# Substitutions in a nanobody against a Parcubacteria PIN domain protein

The starting design was a nanobody (VHH) that set all three CDR loops against a PIN domain-containing protein from the Parcubacteria group. The structures here were computed rather than measured, so every effect on binding is a prediction.

Target sequence: MRKRVSRIMAKKQTMYLETSVISAYFDFWKGNPPQQRYTRQFWKEIVPHHRVYISDICLQELSQAQEEWYRNYLDILRDIEIITATMTVNILARKYVSAGIIPKNKLNDANHLAIASLHRMDFLVSWNQEHIVRPHKIHQVIVFNRSQNIHIPTIVKPSDFL

Starting nanobody: QVQLVESGGGLVQSGDSLRLSCTASGRTVFIAYMGWYRQAPGKRRELVADIDEDDDTDYADSVKGRFTISRDNTKDTVYLQMNSLKPEDTAVYYCNAEKLYTGAQYWGKGTQVTVSS

Structure prediction before any mutation:
């Protein structure tokens, strides 16, 4: 007997969305239609079945966009829970930088990792394959978090769910 | 997308054994089940065996005790060991995978198994 439906319905898993998962929803002008299609499908089919979070770091990054785009981002976020990044998050993010996992000029990427770790998210979801969803980086995060007895989120792309 | 490639089909005699392999590639994260279906001429496609991410298996009654599903350490390849084959096992065997969160199903092109008396 297949157990998939029971397991999914019994407990919703948590996911933290890094900023690119929001911005890629509206990203017509970059000429990356497959990524936008996957992002929209992810929001339609996957997000409603999970406890989904963003952070004030996400909002800060999105606010750098033109006003029209920022209003569009806020529309899809209206029912999404927002985590406030704490000093403890920033301390762990700086440890990721010191350990050489994230470059020092990408502290926000380290903050996303730290939020998902400290808030014990089942998933960290991102399109950032340079600094977040990259096998070498994921391995470094696993080793580091294990050594510090910190939760290890499953780090994946939106398309991985589809 | 998930692509599934079967191998190992062929013509064998009643009582013989045959081993099918299926390798998944592409977006293979979060596969809930992989397994085998078969379809004989004029019949509908039926489940033969599947295996989930916890290695729990399920079998059609007609093959229990004769067929064994397993997979390799990477979990990208599944095997169907078919022992004591009978003419009624003659069919096209299709590899199948189901994605955990969407329920989307992917199918291989199939491999013919023919069992002569």

Numbering is sequential along each chain, with no antibody scheme applied.

In CDR1, F30 lay against target F123, V156, D160 and F161, while R27 reached target Y38 and S159. The binder's acidic D50, E53, D56 and E98 formed salt bridges with the target's basic N-terminal stretch of R2, K3, R4 and R7. In CDR3, Y101 met target Q13, H50 and F161, and K99 and T102 rested on target L162.

Each variant was built on the best design so far, called the template.

## Y106F

Removing a CDR3 hydroxyl with Y106F left predicted affinity about the same. The tyrosine had only grazed target L162, and phenylalanine found no lasting partner, so there was probably little to lose. The starting design remained the template.

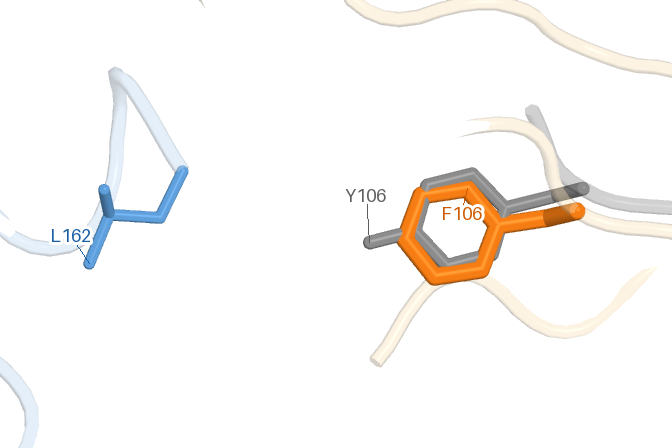
Y106F beside target L162, with the old side chain gray, the new one orange and the target blue. Each close-up shows one of several predicted models, with close polar atoms joined by dashes; the description keeps to bonds found in a majority of the models.

## E53Q/D54F

Predicted binding was stronger with E53Q/D54F in CDR2, and this variant became the template. Position 53 traded its salt bridge with target R7 for packing against I8. Position 54, previously without a stable contact, now placed a ring against target I8 and K11.

The pose shifted, giving binder D50 and D52 salt bridges to target R4. Binder E98 lost its own bridge to R4, and K99 and Y101 lost hydrogen bonds. Covering the nonpolar side of the target's N-terminal helix plausibly outweighed these losses, though neither substitution was tested alone.

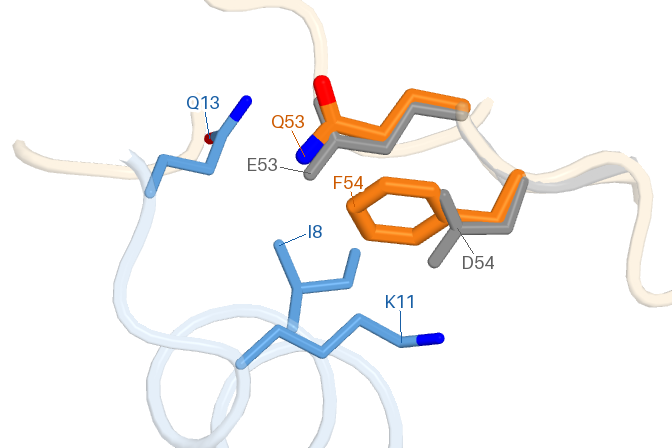
E53Q/D54F near target I8, K11 and Q13, with the old binder laid onto the new pose.

## D56W/D58Q

The CDR2 pair D56W/D58Q was heavily disfavored by the calculation and was dropped. Binder D56 had hydrogen-bonded to target R4 through its backbone, and D58 had brushed the same arginine. The variant could not be placed reliably. Removing negative charge beside a basic segment may have hurt, as may the bulk of tryptophan.

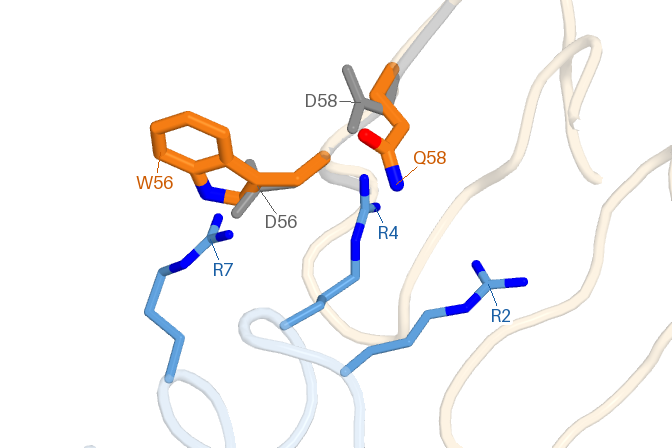
D56W/D58Q laid onto the earlier pose, near target R2, R4 and R7.

## I31V/Y33I

With I31V/Y33I in CDR1, predicted affinity was much higher, and both substitutions were carried forward. I31 had lacked a consistent partner, whereas V31 settled against target F123, D160 and F161. Y33 had touched target R2, R4 and V5, with a hydrogen bond to R2, and I33 kept only packing against R2.

The pose shifted again. Binder F30 left target F123, V156 and D160, while binder R27 gained packing against I138 and V156 and a hydrogen bond to the I155 backbone. The smaller side chains may together have let CDR1 seat better on this largely hydrophobic patch.

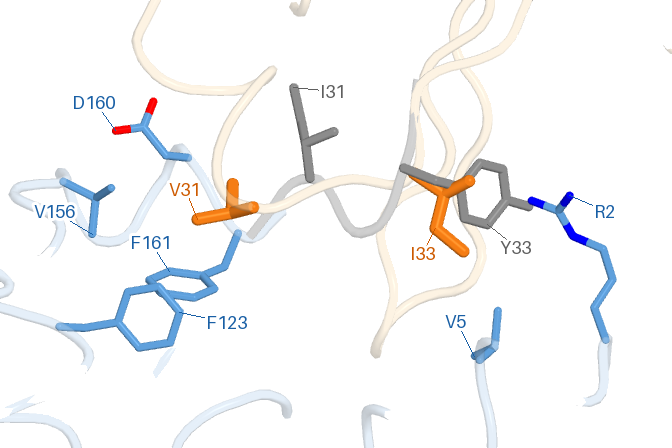
I31V/Y33I near target R2, F123, D160 and F161, with the old binder laid onto the new pose.

## V31L/Y101N

Combining V31L in CDR1 with Y101N in CDR3 gave a variant far inferior by the score, so the template stood. No dependable pose emerged. Y101 had by now been lying against target M9, I46, H49 and H50, with a hydrogen bond to H50. Asparagine is probably too small and polar to cover that surface, and leucine may have crowded valine's place beside target F123 and F161.

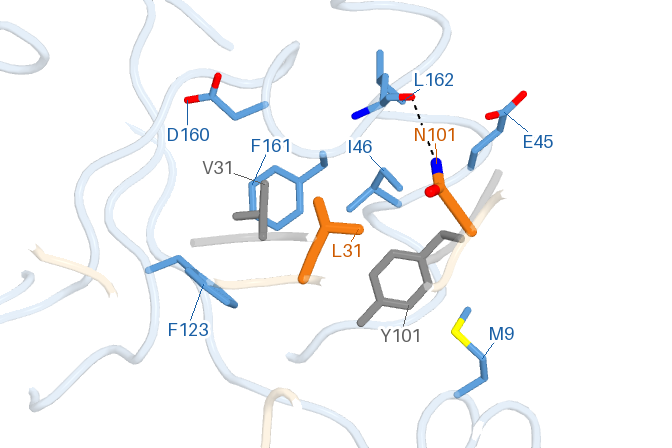
V31L/Y101N with target M9, I46, F123, D160 and F161.

## Y101H

Y101H alone made predicted binding much weaker and was not kept. The model found no convincing arrangement to replace the one in which tyrosine met target M9, I46, H49 and H50. Histidine is aromatic and can form hydrogen bonds, so those properties alone seem insufficient. The site probably needs tyrosine's larger ring or the reach of its hydroxyl.

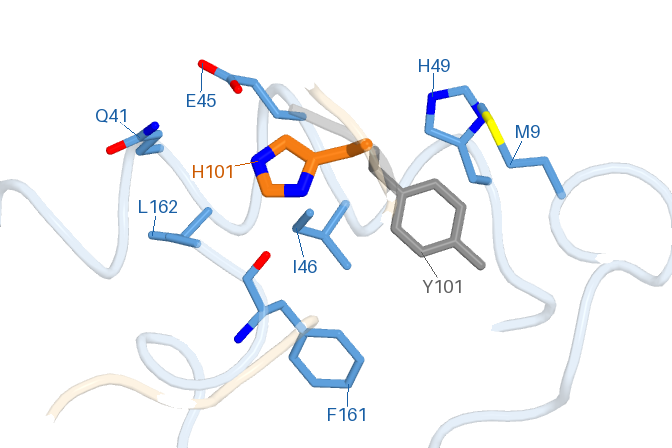
Y101H laid onto the earlier pose, near target M9, E45, I46 and H49.

## D56S/Y101M

The calculation strongly disfavored D56S/Y101M, leaving the template in place. The variant's pose was uncertain. Methionine is hydrophobic but offers neither a flat ring nor a hydroxyl for target H50. Serine could in principle preserve position 56's backbone hydrogen bond to target R4, but it removes a nearby negative charge. Either change could have contributed.

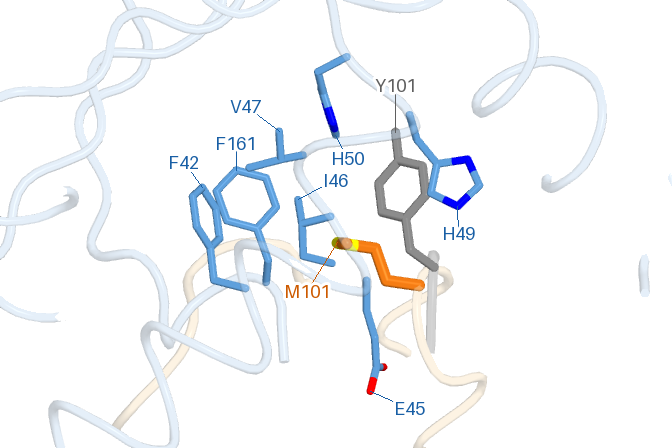
Y101M laid onto the earlier pose, near target I46, H49 and H50.

## R27L/V31Y

Predicted affinity was far lower for the CDR1 pair R27L/V31Y, which was discarded. R27 had lain along target I138, V156 and D160 and hydrogen-bonded to the I155 backbone, something a leucine side chain cannot do. Tyrosine may also have been too large for position 31. With no trustworthy pose, both explanations remain tentative.

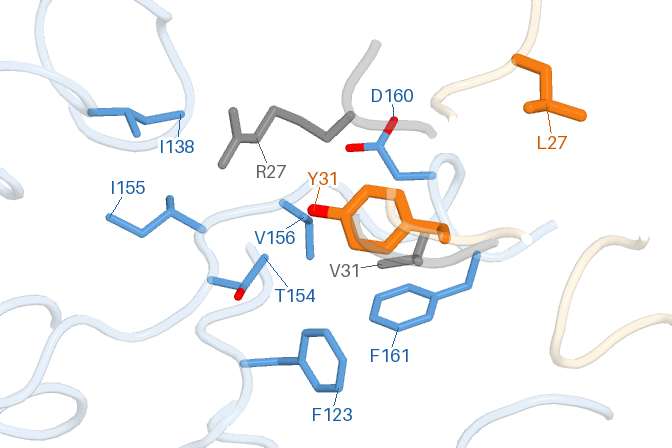
R27L/V31Y with target F123, I138, I155, V156 and F161.

## R27H

On its own, R27H was far inferior to the template by the score and was set aside. Histidine still touched target V156 but lost I138 and the hydrogen bonds to I155 and D160. Binder V31 also lost target D160, and binder L100 lost V5. A new salt bridge from binder D56 to target R7 did not compensate. Position 27 appears to need a long side chain, perhaps a positively charged one.

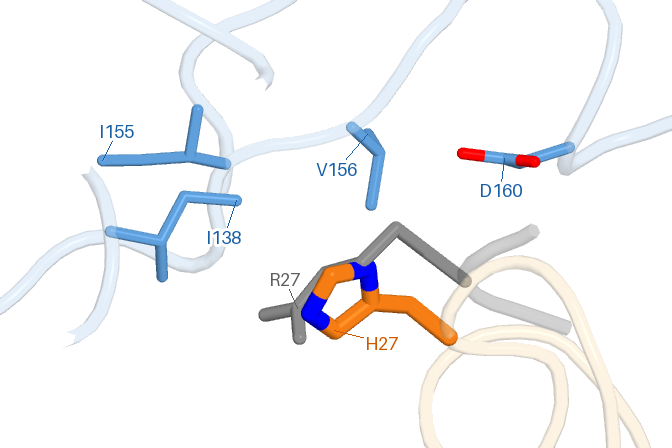
R27H with target I138, I155, V156 and D160.

## Q53I/F54D

Q53I/F54D in CDR2 led to much weaker predicted binding, and the template was retained. There, Q53 hydrogen-bonded to target Q13 while F54 covered I8, K11 and Q13. The variant had no well-defined pose. Isoleucine cannot supply that hydrogen bond and aspartate is a poor partner for I8, so moving the hydrophobic group one position along apparently did not replace what was lost.

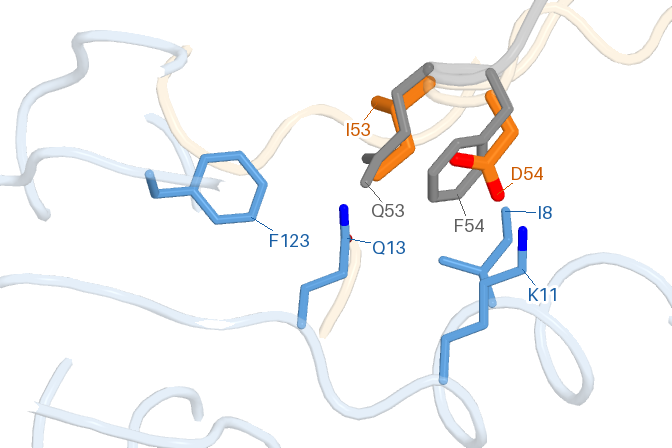
Q53I/F54D laid onto the earlier pose, near target I8, K11 and Q13.

## L100I

The CDR3 substitution L100I was favored by the calculation and entered the template. Leucine had touched target V5 and I8. Isoleucine kept only I8, but binder I33 now reached I8 as well. Branching closer to the backbone may have improved how the loops fitted around that residue, although the contacts alone do not clearly explain the gain.

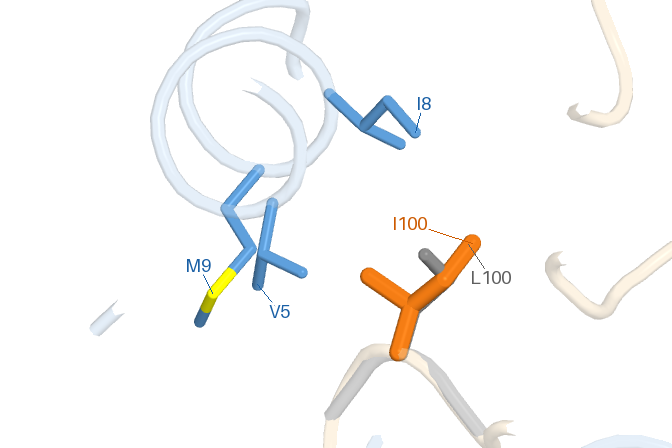
L100I with target V5, I8 and M9.

## D50E/Y101L

For D50E/Y101L, spanning CDR2 and CDR3, predicted affinity was much lower, and neither change was kept. The nanobody adopted a different pose. D50's salt bridge to target R4 gave way to glancing contact between E50 and target R2 and K3. L101 left the tyrosine's site for target F123, V156, D160 and F161. Preserving charge at one position and hydrophobicity at the other was apparently not enough to hold the arrangement.

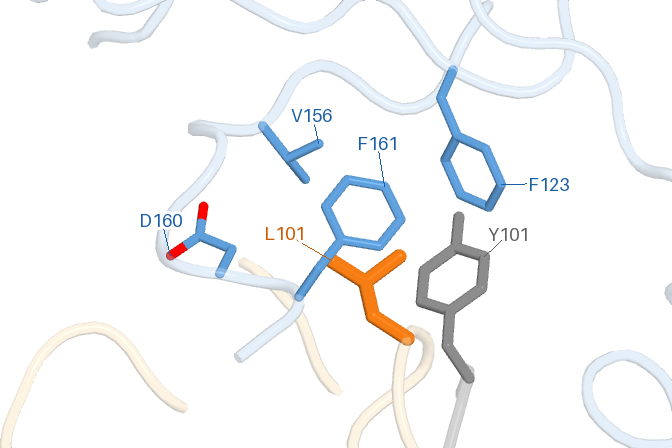
Y101L near target F123, V156, D160 and F161, with the old binder laid onto the new pose.

## V31I

Restoring the original CDR1 residue with V31I made predicted binding weaker, so valine stayed. Isoleucine touched the same target residues, F123, D160 and F161, but the backbone of binder R27 lost its hydrogen bond to D160. The extra carbon may have nudged the loop outward. This variant isolated a preference for valine in this template.

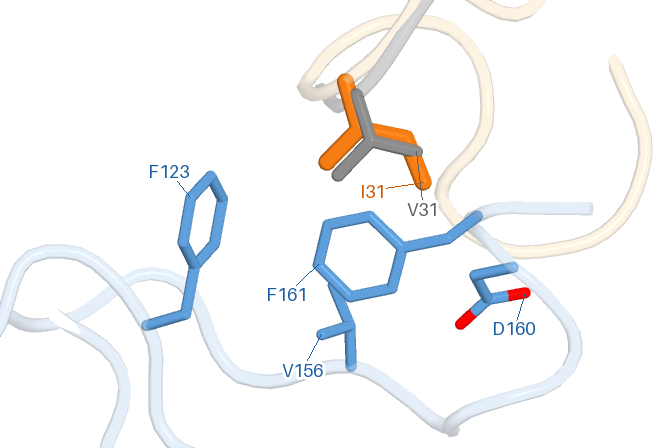
V31I with target F123, V156, D160 and F161.

## F30D/I33R

Placing charges in CDR1 with F30D/I33R was strongly disfavored by the calculation, and the template was unchanged. F30 had rested on target T154 and I33 on target I8, but the variant yielded no credible pose. Both substitutions replaced nonpolar packing groups, and arginine may also have been repelled by the target's basic N-terminal stretch.

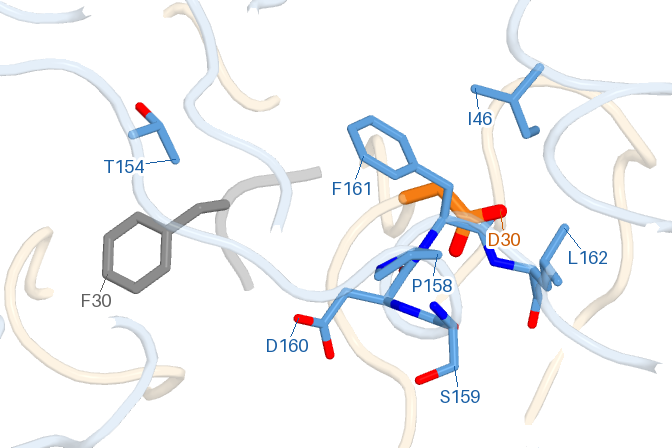
F30D laid onto the earlier pose, near target T154, S159 and D160.

## V31K/T102I

V31K/T102I, in CDR1 and CDR3, came out far inferior by the score and went no further. Its placement was unresolved. Lysine would put a long, charged side chain where valine met target F123 and F161, a likely mismatch even with D160 nearby. The effect of replacing T102, which had leaned on target L162, could not be separated out.

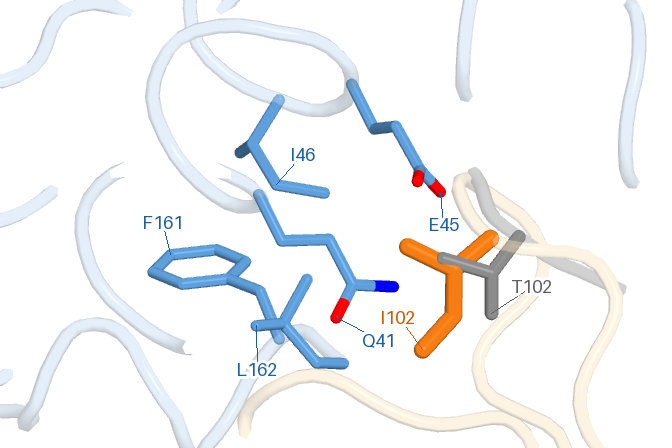
T102I laid onto the earlier pose, near target E45, I46 and L162.

## F30Y/Y101T

Predicted affinity was lower with F30Y/Y101T, which was not adopted. In a different pose, Y30 left target T154 for V133, I138 and D160, hydrogen-bonding to K157 and D160. T101 met target V156, D160 and F161 and hydrogen-bonded to the D160 backbone. These new bonds seemingly did not repay the loss of Y101's contacts around target I46 and H50.

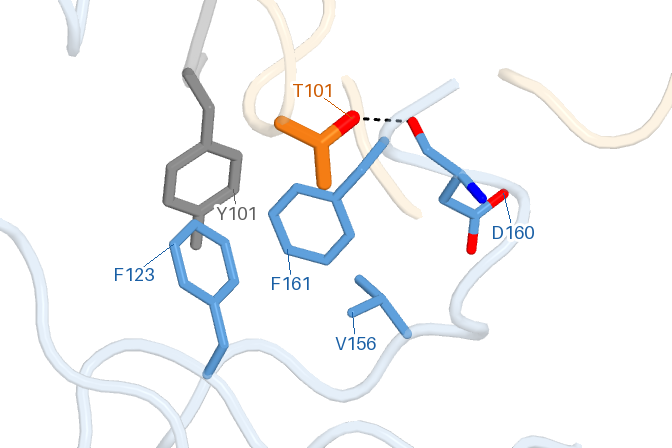
Y101T near target V156, D160 and F161, with the old binder laid onto the new pose.

## R27K/F30L

The CDR1 pair R27K/F30L was about level with the template by the score and did not replace it. Lysine kept the packing against target V156 and D160 and the hydrogen bond from its own backbone to D160, but lost I138 and I155. L30 still touched target T154. Elsewhere, binder T102 gained target E45, and binder I33 lost I8. A long, positive lysine seems able to do much of arginine's job, and position 30 may not need a ring.

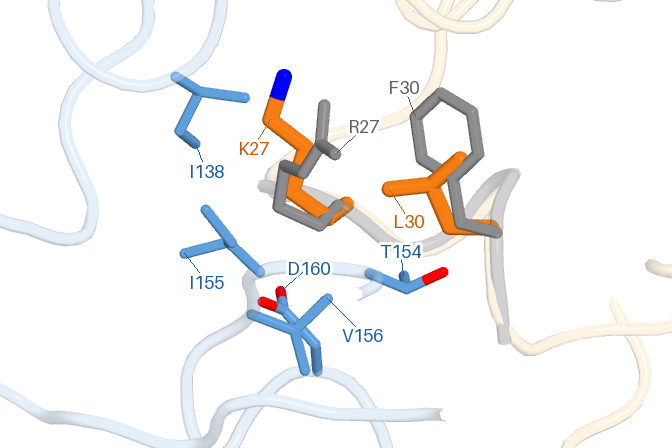
R27K/F30L with target I138, T154, I155, V156 and D160.

## The final design: I31V/Y33I/E53Q/D54F/L100I

The best design overall was the template established by L100I. Its predicted binding was much stronger than that of the starting nanobody, and its interface was modeled with confidence.

Final nanobody: QVQLVESGGGLVQSGDSLRLSCTASGRTVFVAIMGWYRQAPGKRRELVADIDQFDDTDYADSVKGRFTISRDNTKDTVYLQMNSLKPEDTAVYYCNAEKIYTGAQYWGKGTQVTVSS

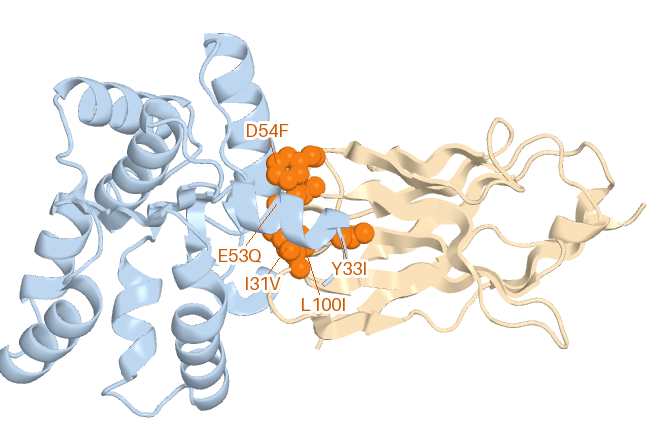
The whole final complex, with the target pale blue, the binder pale orange and the I31V/Y33I/E53Q/D54F/L100I side chains as orange spheres.

## What this target wants from a binder

In CDR1, the predictions favor a compact valine at 31 against target F123 and F161. They also favor a long, basic side chain at 27 along target V156 and D160, where lysine, tested alongside F30L, did about as well as arginine.

In CDR3, they favor tyrosine at 101 against target M9, I46, H49 and H50, flanked by K99 and T102 on target L162. Every variant that replaced Y101 was disfavored, although only histidine was tested alone.

Along the target's N-terminal stretch, they favor a mix of charge and nonpolar packing. Binder D50 and D52 pair with target R4, and binder E98 with R2. The hydrophobic I33, F54 and I100 gather around target I8, while the polar Q53 hydrogen-bonds to target Q13.

The calculations argue against enlarging position 31, putting a short side chain at 27 or replacing Y101. Less directly, since the evidence comes from paired substitutions, they also discourage introducing charge at 30, 33 or 54 and removing the acid at 56.